The binder covered a surface of the target, a DUF1566 domain-containing protein, where aromatic and aliphatic side chains from short helices lay beside strands and polar loops. The starting design had 74 residues and met this surface with two helices. All structures and effects described here came from structure prediction, and binding was never measured.

Target sequence: MISDEIVKAIYASLPADEKLKLALYSDFGEEAPTVYDFIKSPAKESEEVNVTVQPVHIPGEVLTTDGVYYLYEDGTSEMFDYKKRNAPTKAVKRIGVVMGSHALAVNLEDYPEQPLTSQKDTTGYTGYISEYVDAVADWNGKANTEHIKSIGTGIELKDGEWIPSVAELYLIYLNKRSIDAAIELSGGSRIKDGWYWTSTERSATNAWYLSLNDGLYNWNPKATGSYYVRAVAAFH

Starting binder sequence: LEEQKEDLEFAINFYKQTIVTLIIKIEELKKKLAAGDKDAKAQIAKYKEMLKNSIKALAKSTERYNAVLAKMAQ

Folding the sequences together gives this model.
């Protein structure tokens, strides 16, 4: 809890944003200094690799250049430059995204809104993630999806596809503007500004979902909630 | 350890952005509530709970991150 005393002590160090200061003190009391520090820290910008087209790389050789890529049907790739809007030169299979040590291939279309599973989980699964802090660190979408299939799902995933975990979908969210542009140039459908299932399961009854509009995430019943899925695959 | 560090940095940034988003949404809803939108009160309460949870998660992620940095310095 944040006290008025703590909020006032931070006031002198704030820029002249009177509305923000008043909102912080009014709503958060003791927590306002923590919230203010996070707001005023330089935002870690999601880096879209946006310079000239980078060299096409062979799968498994280069995952060091952050960015968005056309992944072609013939197994080659080409970097997408958001400022230049370079068009694909071949038939595109998926849109790749690389950020740090993580790489994904994003499908060109959604699966329709539907429940994540056909029923609640009765398998005795031990992979639930109930805490917000642990969900955002879940990169195991492929393994999670195998469990979802074992529960039963109406989502007709193709071989090699999986439902992104919370962290995987958030990586997509951070790069959405560039990914959507590349998808549309490839003849696909942009990711909606709406709610999407993740493969991160919270409990027997609940799974996490994430908004591609604002990055907020929460949970709903996996068998009765209805959200989109943008499936992913390995970056090749 | 390097991948743990990177994933914790990702999570920390995630929570910072979530907190900012929630603050903005709560402030917008407060204006709607003052203008007579009765539904805004319940939405504010929901977002305040999410905000409190996100602040706790950020603090825990930061603690884990600092622990990883300490191990890397050994």

Each mutant was made from the best design up to that point, called the current lead, and was compared with it. The starting design was the first lead.

## Mutant 1

According to the prediction, the mutant carrying F10D, I55V and K60M bound far worse than the current lead. It could not be placed reliably on the target. Binder F10, in helix 1, had packed against target W139, A167, Y170, L171 and L174, while I55 and K60, in helix 2, had touched target V35 and V133, respectively. Burying a carboxylate among nonpolar side chains is costly, so F10D was the likeliest cause, although it was not tested alone.

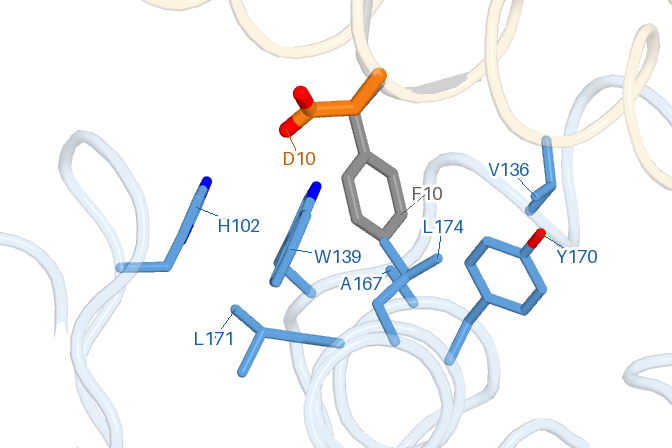
F10D overlaid on the earlier pose near target W139, Y170 and L171, with the old side chain gray, the new one orange and target residues blue. Dashes in these pictures mark polar contacts in a single prediction; the description keeps to bonds found in a majority of the models.

## Mutant 2

With E9W, F10D and K30N, all in helix 1, the complex was expected to be far less stable. Again no reliable pose emerged. Binder E9 had only grazed target K44, and K30 had formed a salt bridge with target D27. The recurrence of F10D with different companions strengthened the suspicion that its site needed a hydrophobic side chain.

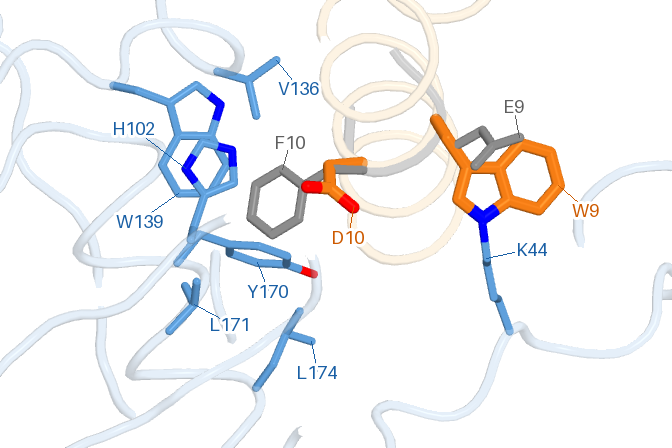
F10D and E9W overlaid on the earlier pose, with target K44, W139, Y170 and L171.

## Mutant 3

For Q17R, in helix 1, the computed result was a gain in binding. The glutamine had hydrogen-bonded to target Y170. Arginine kept that bond and also packed against target V49 and L174, as the pose shifted and binder F10 lost contact with L174. A longer side chain, with an aliphatic stem and a polar tip, probably suited this mixed surface. Q17R was carried forward.

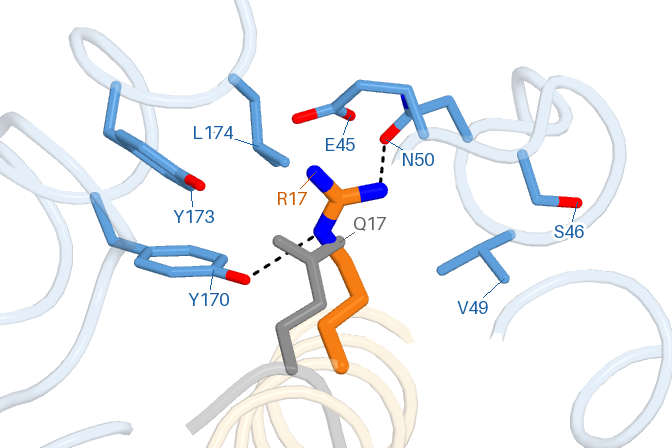
Q17R with target V49, Y170 and L174.

## Mutant 4

The combination of D7N and K16F in helix 1 with Y47K in helix 2 was predicted to bind worse than the current lead. Binder N7 kept the aspartate's hydrogen bond to target H102 but lost its packing on W139, and K47 gave up the tyrosine's faint contact with target L216. Binder position 16, previously without a steady partner, now packed against target F28 and V35, and in the shifted pose binder I19 reached target I10. These additions evidently did not compensate, but the loss could not be assigned to one change.

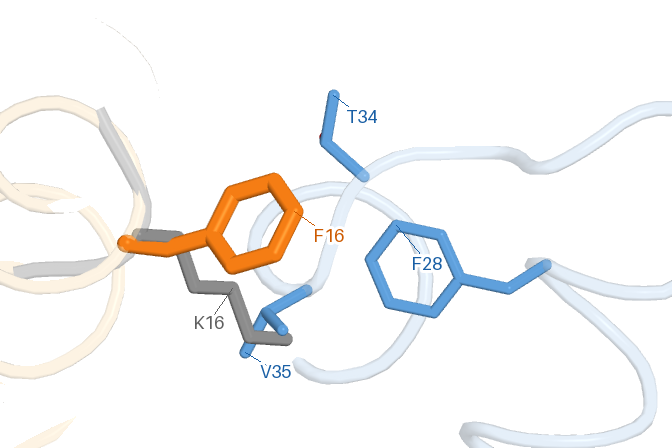
K16F with target F28, T34 and V35, the old binder overlaid on the new pose.

## Mutant 5

Introducing A11F into helix 1 made the modelled complex far less stable. The alanine had lightly touched target V136, whereas the mutant had no dependable pose. There was probably too little room for a phenyl ring between the binder helix and this target helix.

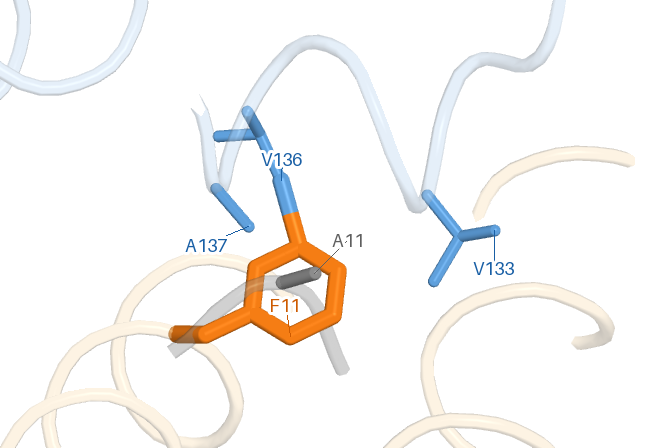
A11F with target V133, V136 and A137.

## Mutant 6

N13V, in helix 1, gave a predicted loss of binding relative to the current lead. The asparagine had brushed target V49 and L174, and valine made no steady contact. The pose shifted, returning binder F10 to target L174. These small differences did not clearly explain the loss, though a β-branched residue may have suited the helix poorly.

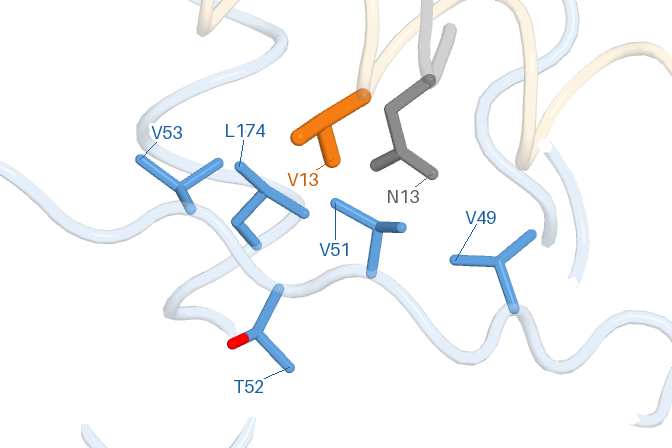
N13V with target V49, V51 and L174.

## Mutant 7

In the prediction, M50F, in helix 2, bound worse than the current lead. The methionine had made only glancing contact with target L216, Y217 and N218. Phenylalanine packed against target Y132, L216 and Y217, and binder F10 regained target L174. The added packing did not account for the outcome; a rigid ring may have fitted less comfortably than a flexible chain.

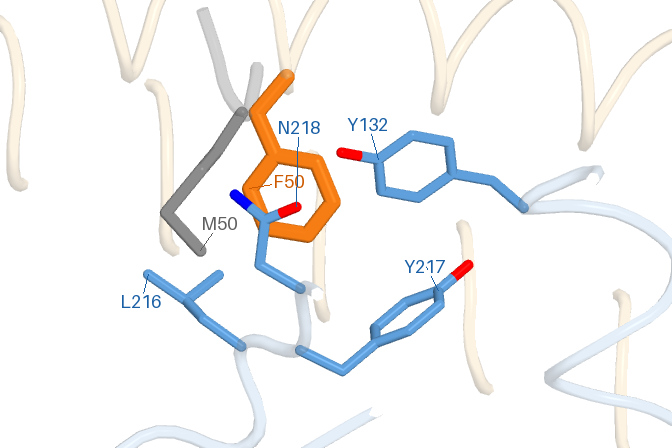
M50F with target Y132, L216, Y217 and N218.

## Mutant 8

Once the binder acquired E6K, A57Q and K60R, the complex was expected to be far less stable. Its pose could not be determined with confidence. Binder E6, in helix 1, had packed against target V56 and G100 and hydrogen-bonded to target S101, including its backbone. Binder A57 and K60, in helix 2, had both rested on target V133. Replacing a hydrogen-bond acceptor with lysine or crowding V133 could each have been responsible.

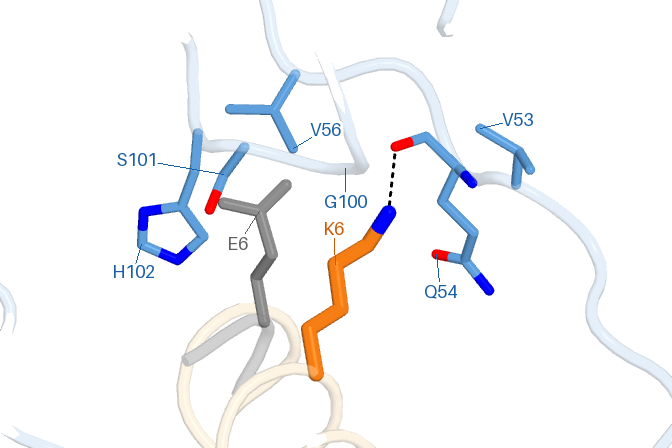
E6K with target V56, G100, S101 and H102.

## Mutant 9

The computed binding of I55L, in helix 2, was about level with that of the current lead. Isoleucine had no steady contact in the lead, whereas leucine packed against target F28 and V35. Hydrophobic contact with this outlying patch apparently added little, and the change was not kept.

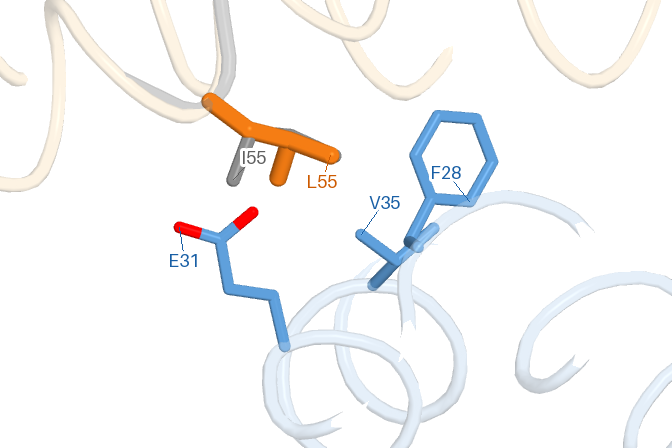
I55L with target F28, E31 and V35, the old binder overlaid on the new pose.

## Mutant 10

R17F, in helix 1, was predicted to bind worse than the current lead. Arginine had packed against target V49 and L174 and hydrogen-bonded to Y170, but the mutant yielded no trustworthy pose. Phenylalanine lacks the flexibility and polar tip shared by glutamine and arginine, which suggested that hydrophobic bulk alone did not suit this position.

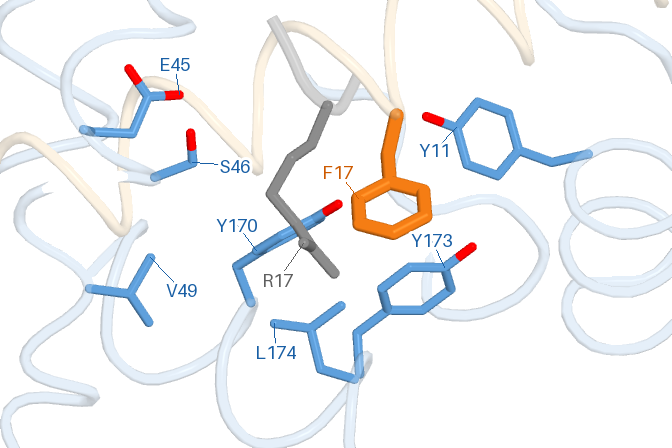
R17F with target V49, Y170 and L174.

## Mutant 11

With A11S, Y15S and I24K, all in helix 1, the modelled complex was far more stable. Binder Y15 had packed against target V133, V136 and Y217, with hydrogen bonds to Y217 and the backbone of Y132 and V133; S15 merely grazed V136. Binder S11 lightly touched target A137 as well as V136, and position 24 had no steady contact before or after. The pose shifted, and binder F10 recovered target L174.

The direct contacts did not explain so large a gain. Removing the bulky tyrosine may have let the helix settle better, and lysine may have suited an exposed position better than isoleucine, but neither change was isolated. All three were carried forward.

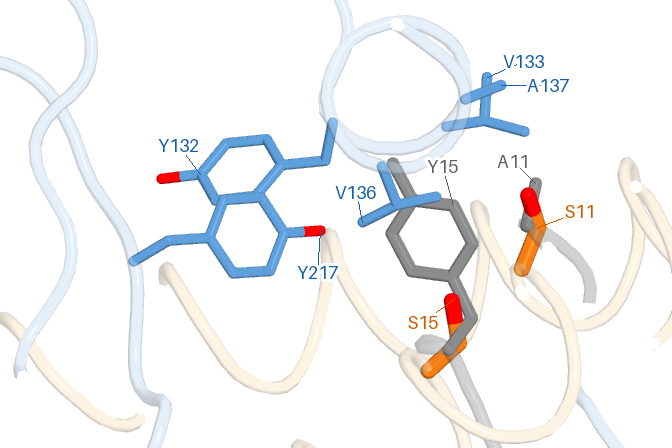
Y15S and A11S with target Y132, V133, V136, A137 and Y217.

## Mutant 12

For S11A and K30E in helix 1 together with K48E in helix 2, the prediction was near parity with the current lead. Binder A11 kept a light contact with target V136 but not A137. Neither lysine had a steady partner, whereas both glutamates formed salt bridges with target K19. In the shifted pose, binder I12 and K16 packed against target F38, and K16 hydrogen-bonded to its backbone. These contacts brought no net benefit, and the changes were not kept. The tolerated return to alanine suggested that S11 was not essential to the preceding gain.

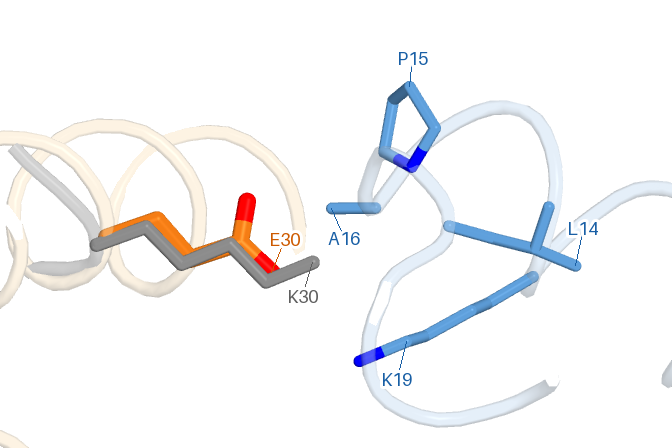
K30E with target P15, A16 and K19, the old binder overlaid on the new pose.

## Mutant 13

According to the prediction, K16L, in helix 1, bound about as well as the current lead. The lysine had just reached target S41, and leucine had no steady partner after a shift in pose. The position appeared to contribute little, and lysine was retained.

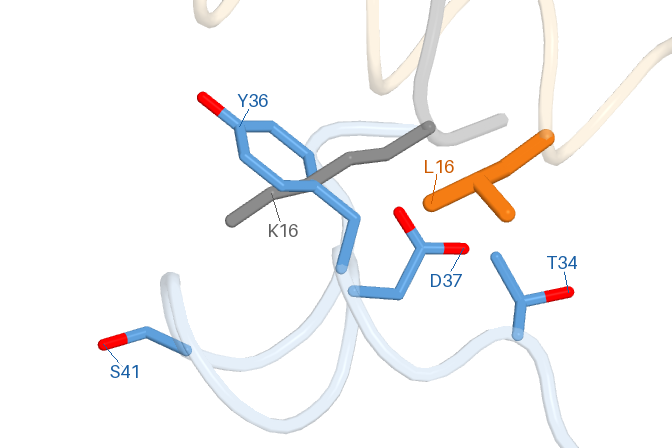
K16L with target Y36, D37 and S41.

## Mutant 14

With F14R, K46H and M50L, the complex was expected to be far less stable. No dependable pose was found. Binder F14, in helix 1, had packed against target V136, V166, Y170 and Y217. In helix 2, K46 had brushed target Y209 and N218, and M50 had rested on N218. Placing a charge in the hydrophobic site of F14 was the most plausible cause, though the other changes may have contributed.

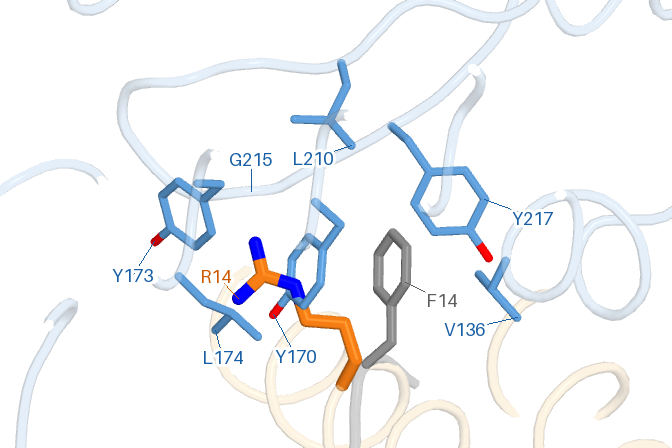
F14R overlaid on the earlier pose, with target V136, Y170 and Y217.

## Mutant 15

T18S, in helix 1, left computed binding essentially unchanged. Threonine and serine both lay lightly against target G215, L216 and Y217, so the methyl group seemed dispensable. The pose shifted, and binder R17 recovered the hydrogen bond to target Y170 that the current lead lacked. The change was not kept.

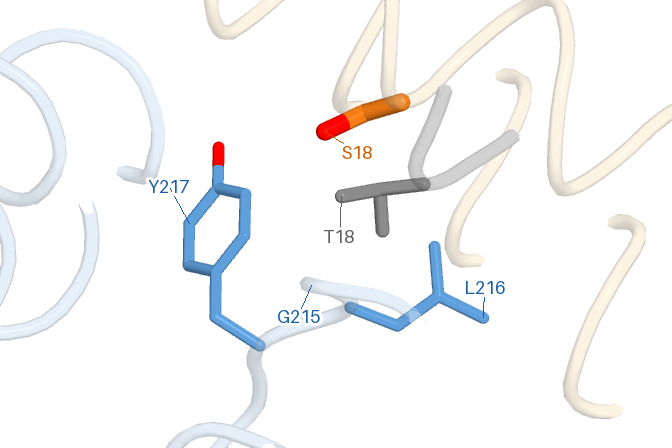
T18S with target G215, L216 and Y217.

## Mutant 16

K46T, in helix 2, was predicted to bind much like the current lead. Threonine lost the lysine's marginal contacts with target Y209 and N218. As the pose shifted, binder S11 hydrogen-bonded to the backbone of target V136, and binder R17 to target Y170. These bonds gave no net advantage, perhaps because they only replaced bonds to water, and the lead was retained.

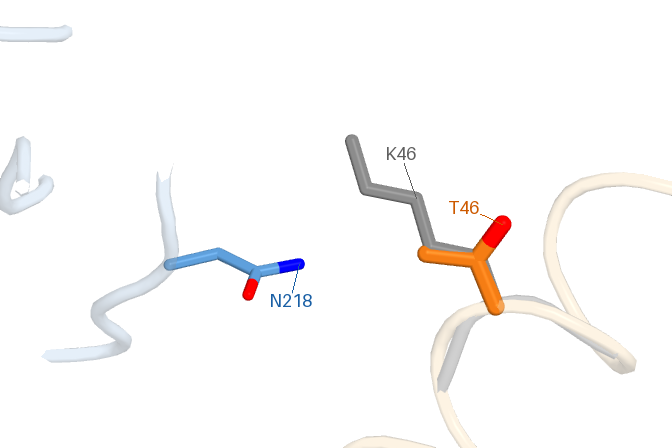
K46T with target N218, the old binder overlaid on the new pose.

## Mutant 17

Introducing E3R and F10K into helix 1 and A59I into helix 2 made the modelled complex far less stable. The pose shifted, and binder R3 only skimmed target S101, against which the glutamate had packed. Binder K10 lay against target H102 and W139, losing the phenylalanine's contacts with A167, Y170, L171 and L174. Binder I59 reached target T34, where alanine had made no steady contact. The changes were not separated, but a charge of either sign at position 10 had now accompanied a large loss.

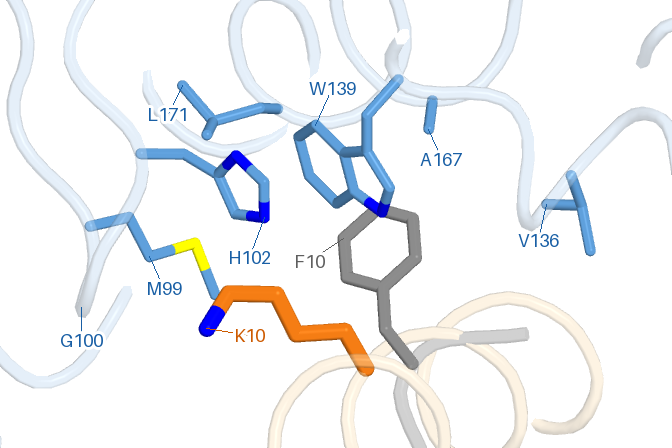
F10K with target H102, W139, A167 and L171.

## Mutant 18

For I19V in helix 1 with S54M and L58S in helix 2, the predicted result was a large loss of binding. Binder positions 19 and 58 had lacked steady contacts; V19 now packed against target F38 and I39, and S58 against F38. Binder M54 packed against target Y132, whereas the serine had grazed Y217. Binder K16, I23 and M50 gained packing on target F38, I39 and Y132, respectively.

However, packing was lost between binder K25 and target D214, binder M50 and target N218, and binder A57 and target Y132. The new contacts may have displaced more useful ones, or losing L58 may have loosened the binder's own core.

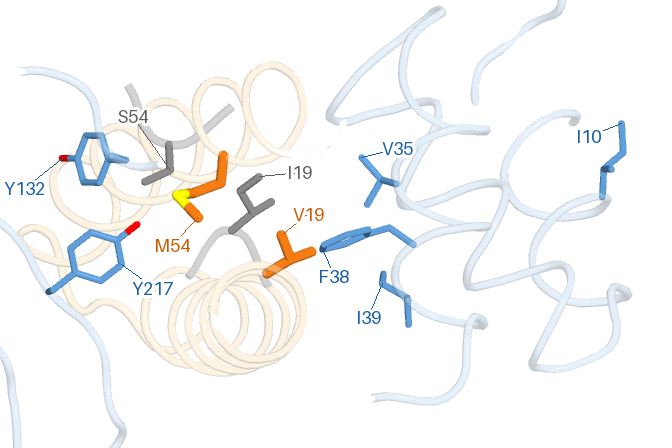
I19V and S54M with target F38, I39, Y132 and Y217.

## Final design and preferences of the target

The best design overall was mutant 11, which differed from the start by A11S, Y15S, Q17R and I24K. It was predicted to bind far better than the starting design, and its interface was modelled with confidence.

Final binder sequence: LEEQKEDLEFSINFSKRTIVTLIKKIEELKKKLAAGDKDAKAQIAKYKEMLKNSIKALAKSTERYNAVLAKMAQ

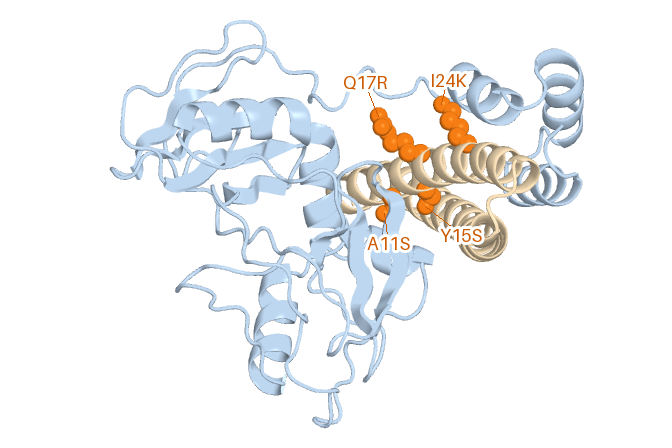
The final complex, with the target pale blue, the binder pale orange and side chains that differ from the start as orange spheres.

The predictions favored an interface centered on aromatic side chains in helix 1: binder F10 against target W139, A167, Y170, L171 and L174, and binder F14 against target V136, V166, Y170 and Y217. Beside them, position 17 was best served by arginine, a long, flexible, polar-tipped side chain lying on target Y170 and L174. Position 11 suited a small residue, alanine or serine. Serine at 15 and lysine at 24 were favored as part of a group of changes.

Supporting contacts, not tested by single changes, surrounded this center. Binder E3 rested on target S101, and binder D7 hydrogen-bonded to target H102. Binder T21, L22 and K25 covered target L216, with K25 also forming a salt bridge to target D214. From helix 2, binder N53, A57 and K60 lay over target Y132 and V133, and binder R64 paired with target D134.

The predictions disfavored phenylalanine at binder positions 11, 17 and 50 and valine at 13. Charged residues at 10 or 14 appeared only in combinations, all with large predicted losses. Extra contacts with target K19, F28, V35 or F38 never came with a net gain, so the models favored a well-seated hydrophobic center over a wider footprint.